How does a small protein grip a surface where greasy side chains lie among charged ones? This site on a GIY-YIG nuclease family protein from Alphaproteobacteria mixes tryptophans and leucines with arginines, lysine and glutamates. A binder has to cover nonpolar surface without stranding polar groups away from water or a partner.

Target sequence: MPRTFYVYILASGPCGWLYVGMTNDLIRRVSEHKEGMVPGYTAERGIHQLVWYETHQYVDQAILREKRIKRWLREWKFALVEKDNPRWLDLYGEAKVRLGPGSAS

Starting design, a 65-residue minibinder with three helices: QEDDAFSVAEAYRQGTSAEDLDRLLRRMTRQFRRLLASGALSDEDIRRMRALLADVRRERRRKRQ

A model of the two together, with the target as the first chain:
């Protein structure tokens, strides 16, 4: 019963709004955002493209990391995304393949 | 095309004056020092943030020429 926790960033597009979140089921959580099932800030601004994520083994580490990143300046969040995703592509499709039941096995 | 126009880093560099970069550097440096003092940053975060500060300083120098 090992668990993986994710800290992630959603964007409404380049030069758009950012949202920082944490979850134990990245694909389900992002699909909820894309389908408009999460009321509030992200739904109101069309924030549903997965542009960055990282894994954590322990929930305490993920919660703390999320809390810290939320308070970063936009420029630090941009740098975080652009290191591995300089074109700001939506990573949702790739994440489904990588993290889904058929991945790596 | 929208791919080039939608790169946040590219848009930022094209429209930013030396004065704008100076103000940005002050804000970035202040938050970086605060985060360092709090112990909130991993070694990788520190390396990444220092590299970005260096890039912004280099761009400010370029814009002042």
């Amino acid at each position: 019963m090992p668990r993986t926790f994710y800290v992630y960033i959603l964007a409404s597009g380049p030069c758009g709004w950012l949202y920082v979140g944490m979850t134990n089921d990245l694909i389900r959580r992002v699909s909820e955002h894309k389908e408009g099932m999460v009321p509030g800030y992200t739904a109101e601004r069309g924030i549903h493209q997965l542009v960055w994520y990282e894994t954590h083994q322990y929930v305490d580490q993920a919660i703390l990391r999320e809390k810290r990143i939320k308070r970063w300046l936009r420029e630090w969040k941009f740098a975080l995304v652009e290191k591995d995703n300089p074109r700001w592509l939506d990573l949702y499709g790739e994440a489904k393949v990588r993290l889904g039941p058929g991945s790596a096995s | 095309q929208e791919d080039d126009a939608f790169s946040v880093a590219e848009a930022y560099r094209q429209g930013t004056s030396a004065e704008d970069l100076d103000r940005l550097l002050r804000r970035m440096t202040r938050q970086f020092r605060r985060l360092l003092a709090s112990g909130a940053l991993s070694d990788e975060d520190i390396r990444r943030m220092r590299a970005l500060l260096a890039d912004v300083r280099r761009e400010r120098r370029r814009k002042r020429q």

All structures and binding effects described here come from computational models, and none is an experimental result. Each variant carries mutations in the binder and is compared with the working design, the best one up to that point.

What does Ser7Gly do in the loop before helix 1?

Prediction: Binding is greatly improved. Glycine, like serine, only grazes target Glu82 and Pro86, so the contact changes lie elsewhere. Binder Ala9 takes over from Val8 in packing against target Phe78, while binder Arg48 gains contact with target Ala79 and moves away from the like charge of target Arg65. Glycine's backbone freedom may let the binder settle more comfortably. This variant becomes the working design.

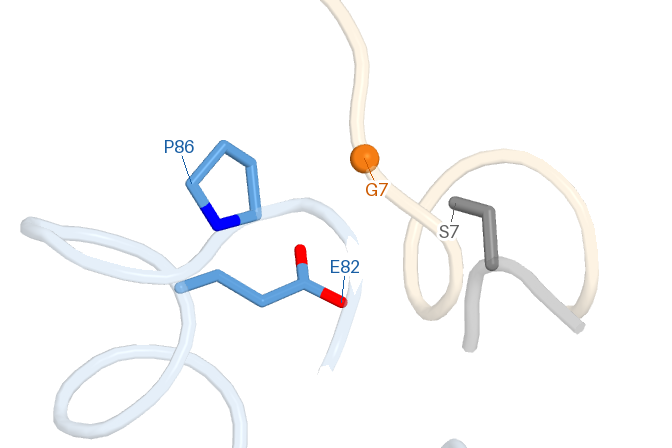
Ser7Gly beside target Glu82 and Pro86, with the old side chain gray, the new residue orange and target residues blue. These views use one predicted model apiece and draw its polar contacts as dashes; the discussion ignores those that don't recur across predictions.

What follows from Gln31Glu in helix 2?

Prediction: The mutation sharply reduces modelled binding. Binder Gln31 hydrogen-bonds to the target backbone at Arg71 and Leu73 and to target Trp76, and rests against target Trp72 and Leu73. The variant has no reliable placement. Glutamate has nearly the same shape but lacks the amide's hydrogen-bond donor, which the target backbone probably requires.

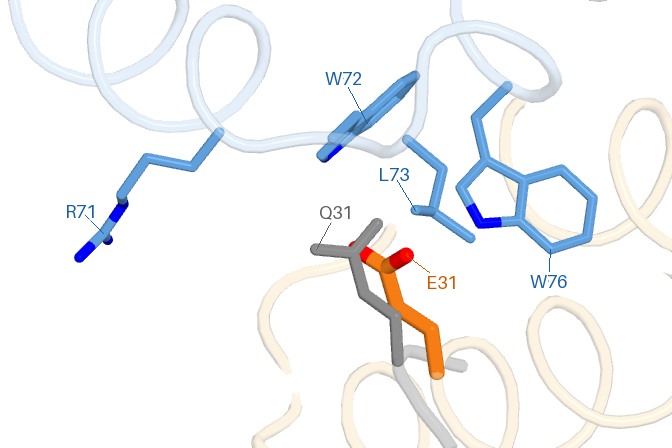
Gln31Glu with target Arg71, Trp72, Leu73 and Trp76.

How does Met49Arg in helix 3 fare?

Prediction: Expected binding is much reduced. Methionine lies against target Trp72 and Trp76, whereas the arginine variant yields no trustworthy complex. Arginine can stack on aromatic rings, but burying its charge here plausibly costs more than stacking returns. Met49 stays.

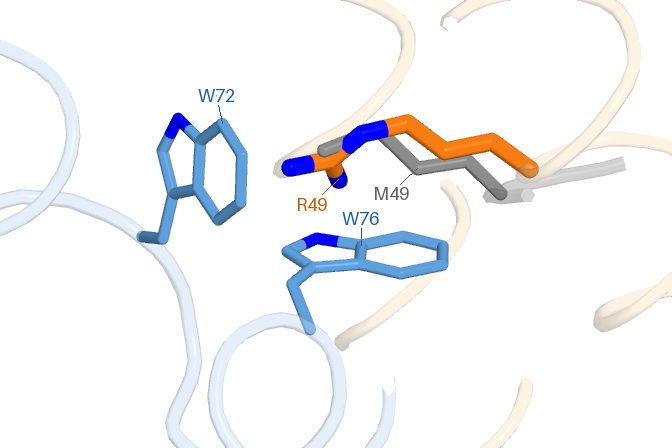
Met49Arg, overlaid on the earlier pose, with target Trp72 and Trp76.

What happens when Phe6Glu in the opening loop joins Arg27Leu and Gln31Trp in helix 2 and Met49Leu in helix 3?

Prediction: Binding is strongly reduced, and the binder's position becomes uncertain. In the working design, Phe6 brushes target Pro86, Arg27 leans on target Leu73, and Met49 covers target Trp72 and Trp76. Tryptophan cannot reproduce the hydrogen bonding of binder Gln31, making that mutation a likely contributor, though its share cannot be separated.

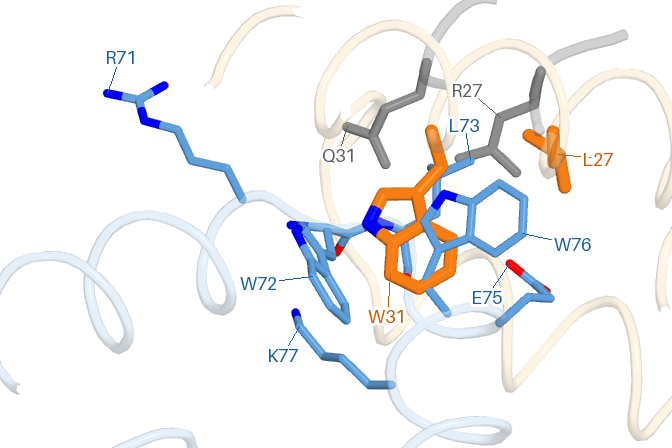
Gln31Trp and Arg27Leu, overlaid on the earlier pose, with target Trp72, Leu73, Glu75 and Trp76.

What is the effect of Ser38Glu at the end of helix 2 with Ser42Thr in the following loop?

Prediction: The pair improves computed binding and is carried forward. Neither serine has a lasting target contact, while Glu38 just reaches target Arg71 and Thr42 just reaches target Arg65. Binder Met28 loses its packing against target Leu73. An acid near an arginine may add attraction, but these light contacts do not establish which mutation matters.

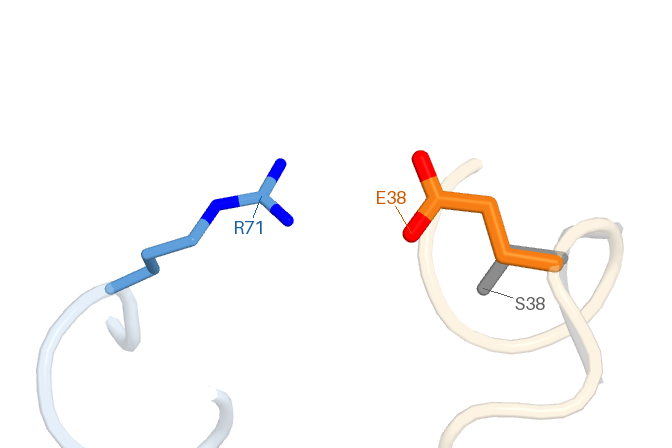
Ser38Glu with target Arg71.

What does Gln1Asn do at the amino terminus?

Prediction: Binding is essentially unchanged. Neither amide makes a persistent target contact, so shortening the side chain presumably has little to disturb. The working design stays as it is.

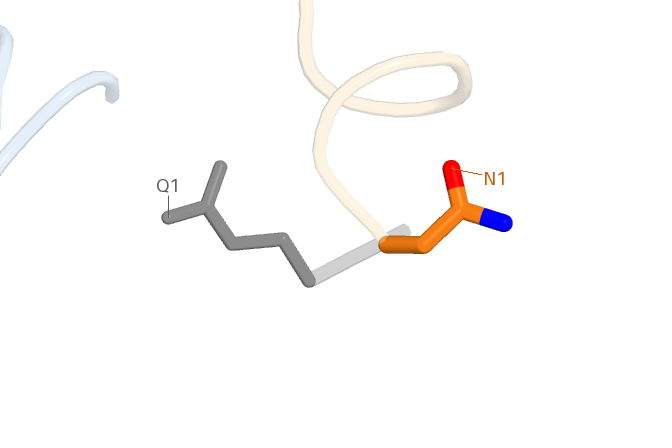
Gln1Asn, with no target residue near enough to draw.

How does the binder respond to Ala9Val and Tyr12Arg in helix 1, Glu38Arg in helix 2 and Leu53Ser in helix 3?

Prediction: Modelled binding is greatly reduced, with no dependable pose. Beforehand, Ala9 sits against target Phe78 and makes a backbone hydrogen bond to target Glu82, Leu53 meets target Trp76, and Tyr12 has no stable partner. Valine may crowd its site, serine gives up nonpolar surface, and Arg38 would put a positive charge near target Arg71. Any of these could contribute.

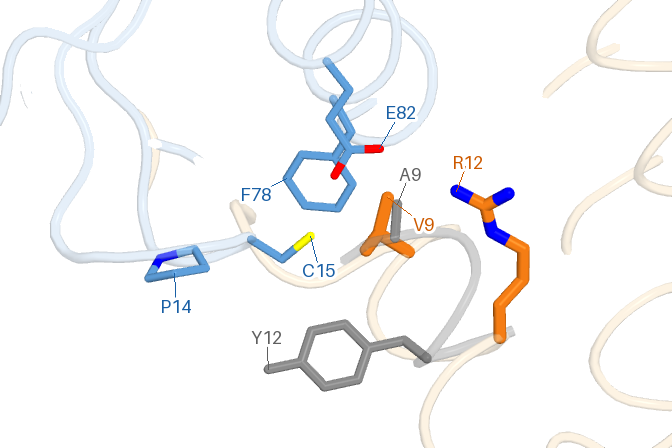
Ala9Val and Tyr12Arg, overlaid on the earlier pose, with target Pro14, Cys15, Phe78 and Glu82.

What comes of Glu2Leu near the amino terminus with Gly39Leu in the loop after helix 2?

Prediction: Together they severely reduce expected binding. Glu2 has no regular target contact and Gly39 only skims target Arg68, so lost contacts do not explain why the variant cannot be placed reliably. The turn may need glycine's flexibility, but neither mutation is tested alone.

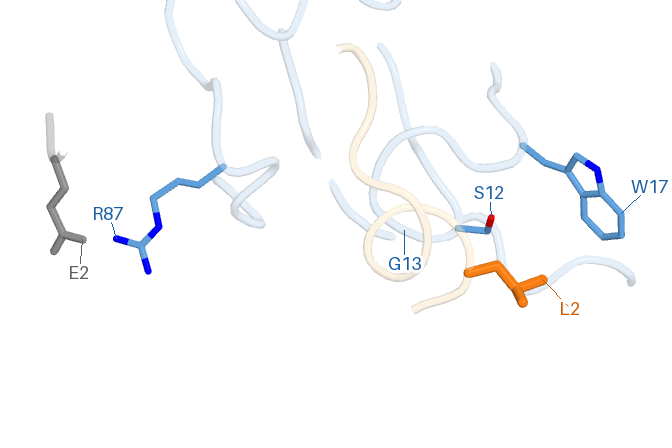
Glu2Leu, overlaid on the earlier pose, with target Ser12, Gly13, Trp17 and Arg87.

How does Val8Ala in helix 1 compare?

Prediction: Binding is about unchanged, and the working design keeps valine. Alanine gives up packing against target Pro14, Cys15 and Trp88 but retains the backbone hydrogen bond to target Glu82. Binder Met28 also regains target Leu73. Either valine's packing is worth little or the gain elsewhere offsets its loss.

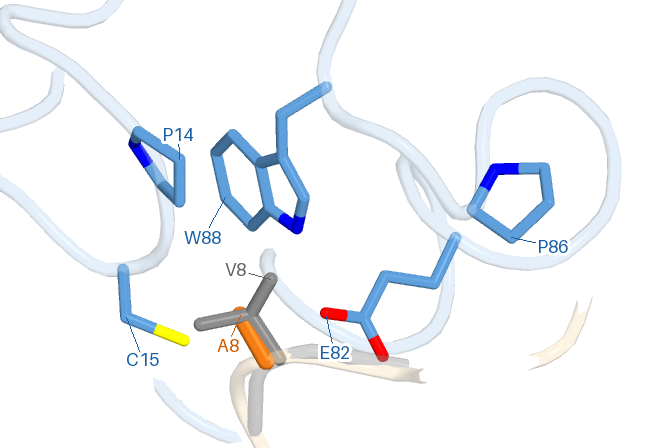
Val8Ala with target Pro14, Cys15, Glu82 and Trp88.

What if Val8Ala comes with Gln1Asn, Glu2Asp and Phe6Asp in the opening loop?

Prediction: Computed binding is much reduced, and the binder shifts. Ala8 now meets target Trp17 in place of valine's partners, and Asp6 trades a light touch on target Pro86 for a salt bridge with target Lys77. The previously free binder positions 1 and 2 brush target Lys70 and other residues. Gln1Asn and Val8Ala are each about neutral alone, which points to the aspartates or to the combination.

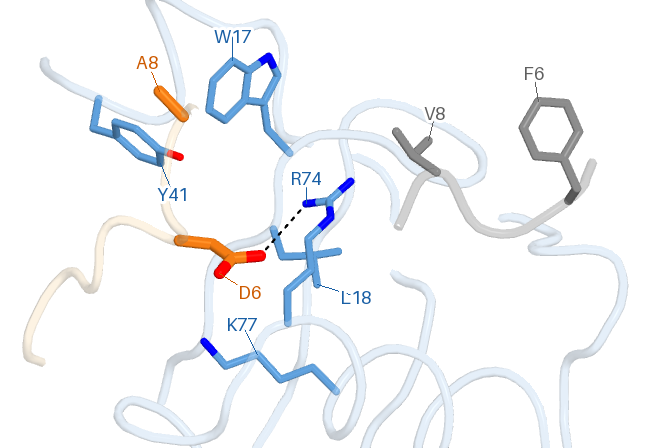
Val8Ala and Phe6Asp with target Trp17, Leu18, Tyr41, Arg74 and Lys77.

What results from Arg27Glu in helix 2 with Leu52Ser in helix 3?

Prediction: Binding is heavily reduced, and the binder adopts a different pose. In the working design, Arg27 grazes target Leu73 and Leu52 lies against target Glu75 and Trp76. In the variant, Glu27 meets target Lys67 and Ser52 hydrogen-bonds to target Asp60. Lost nonpolar cover, the charge reversal or both may undermine the original arrangement, and the new contacts apparently do not compensate.

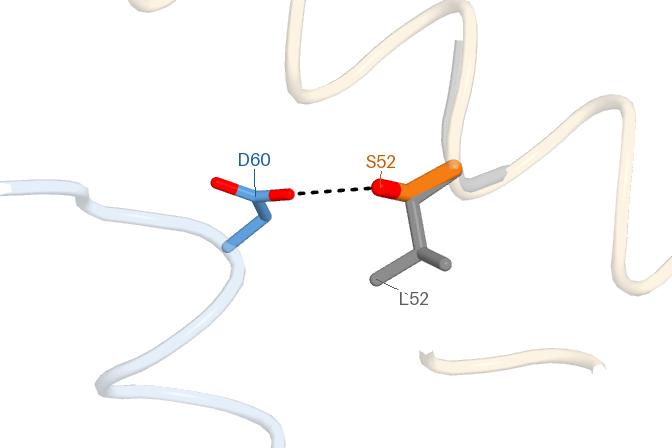
Leu52Ser with target Asp60.

Where do Glu2Tyr and Phe6Ile in the opening loop, Glu38Leu in helix 2 and Asp45Gly in helix 3 leave the design?

Prediction: They leave modelled binding far reduced, without a credible pose. Of the replaced residues, Asp45 is the most engaged, forming a salt bridge with target Arg65 and touching target Trp72, while the others make faint contact at most. Glycine removes that side chain and may loosen the helix, a plausible cause that this variant does not isolate.

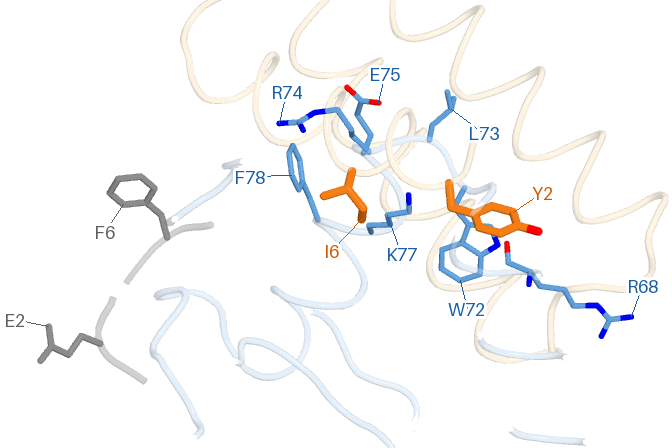
Glu2Tyr and Phe6Ile, overlaid on the earlier pose, with target residues including Arg68, Trp72, Arg74 and Phe78.

What happens with Gln1Asn at the terminus, Val8Tyr in helix 1, Thr16Tyr in the next loop and Asp20Glu in helix 2?

Prediction: Binding is improved, and all four mutations enter the working design. Tyr8 keeps contact with target Pro14 and Trp88 and the backbone hydrogen bond to target Glu82, while exchanging target Cys15 for Arg87. Tyr16 newly brushes target Glu75, and binder positions 1 and 20 remain unengaged. Binder Met28 regains target Leu73, although binder Arg48 again nears target Arg65. The aromatic rings may fit the site's edges better, but no single mutation can take the credit.

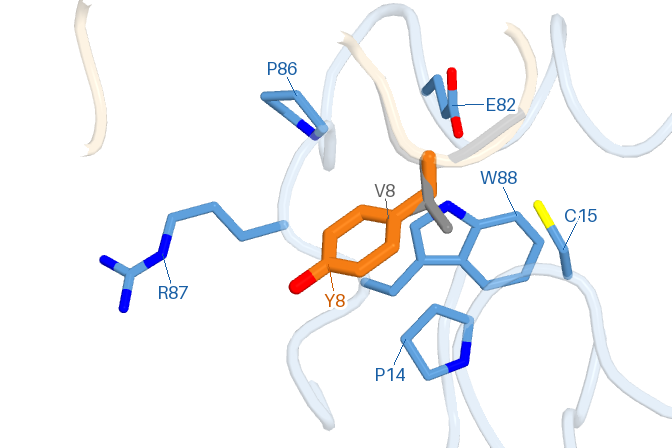
Val8Tyr with target Pro14, Glu82, Arg87 and Trp88.

How does Tyr8Leu in helix 1 fare with Leu52Asn in helix 3?

Prediction: Expected binding is sharply reduced, and no reliable complex emerges. The variant removes the ring lying against target Pro14, Arg87 and Trp88 and puts a polar amide where leucine meets target Glu75 and Trp76. Since binder position 8 tolerates alanine in an earlier design, and Leu52Ser also accompanies a large loss, position 52 is the likelier cause.

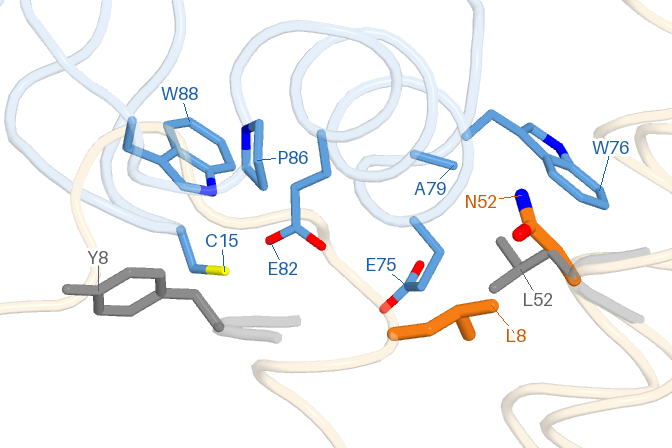
Tyr8Leu and Leu52Asn, overlaid on the earlier pose, with target Glu75, Trp76, Glu82 and Trp88.

What does Asp45Glu do in helix 3?

Prediction: It reduces computed binding, so aspartate stays. Glutamate preserves the salt bridge with target Arg65, but both it and binder Leu41 lose packing against target Trp72, which binder Leu35 now meets. Binder Arg48 moves away from target Arg65 and swaps target Ala79 for Lys83. The extra methylene seems to disturb the fit around the tryptophan even though the charge is conserved.

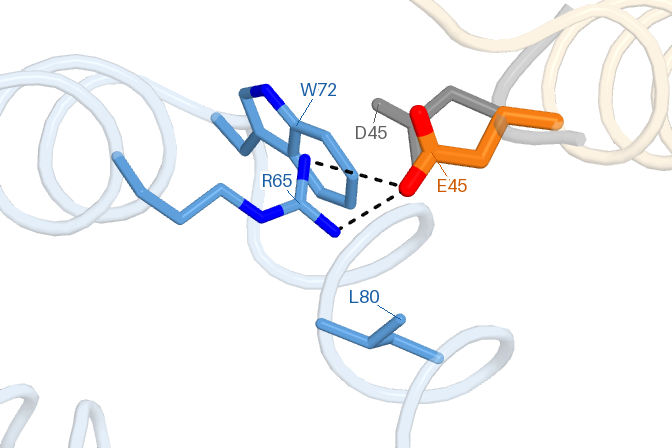
Asp45Glu with target Arg65, Trp72 and Leu80.

What is the effect of the loop mutations Glu2Asp and Thr42Lys with Ala9Ile in helix 1 and Gln31Ala in helix 2?

Prediction: Binding is greatly reduced, and the pose is unresolved. Alanine cannot make the side-chain hydrogen bonds of Gln31, isoleucine may be too bulky where Ala9 meets target Phe78, and lysine brings a like charge to where Thr42 skims target Arg65. Glu2 has no lasting contact to lose. The result fits the other variants at position 31, though the causes remain mixed.

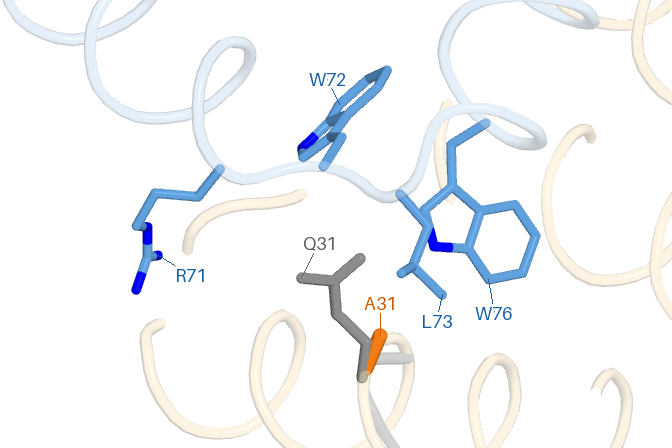
Gln31Ala, overlaid on the earlier pose, with target Arg71, Trp72, Leu73 and Trp76.

The best design of the series carries Gln1Asn, Ser7Gly, Val8Tyr, Thr16Tyr, Asp20Glu, Ser38Glu and Ser42Thr. Its predicted binding is greatly improved over the start, and its interface is modelled with confidence.

Final sequence: NEDDAFGYAEAYRQGYSAEELDRLLRRMTRQFRRLLAEGALTDEDIRRMRALLADVRRERRRKRQ

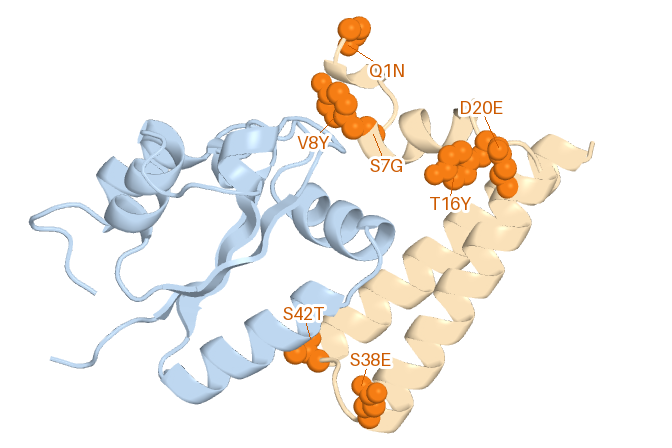
The whole final complex, with the target pale blue, the binder pale orange and side chains that differ from the start as orange spheres.

The predictions favor a binder that covers target Trp72 and Trp76 with nonpolar side chains, here Met28, Phe32, Leu41, Met49, Leu52 and Leu53, and sets a glutamine among them at position 31 to hydrogen-bond with the target backbone. At the rim, binder Glu44 pairs with target Lys83 and binder Asp45 with target Arg65, the shorter acid being preferred at 45. A second patch uses the backbone of binder positions 8 and 9 to hold target Glu82. There the models favor glycine at 7, and the best design has tyrosine at 8 and a small alanine at 9.

The clearest things to avoid, by these predictions, are an acid at binder position 31 and an arginine at 49. Combined mutations also argue, less directly, against polar residues at 52 and 53, added bulk at 9 or 39, and replacing Phe6.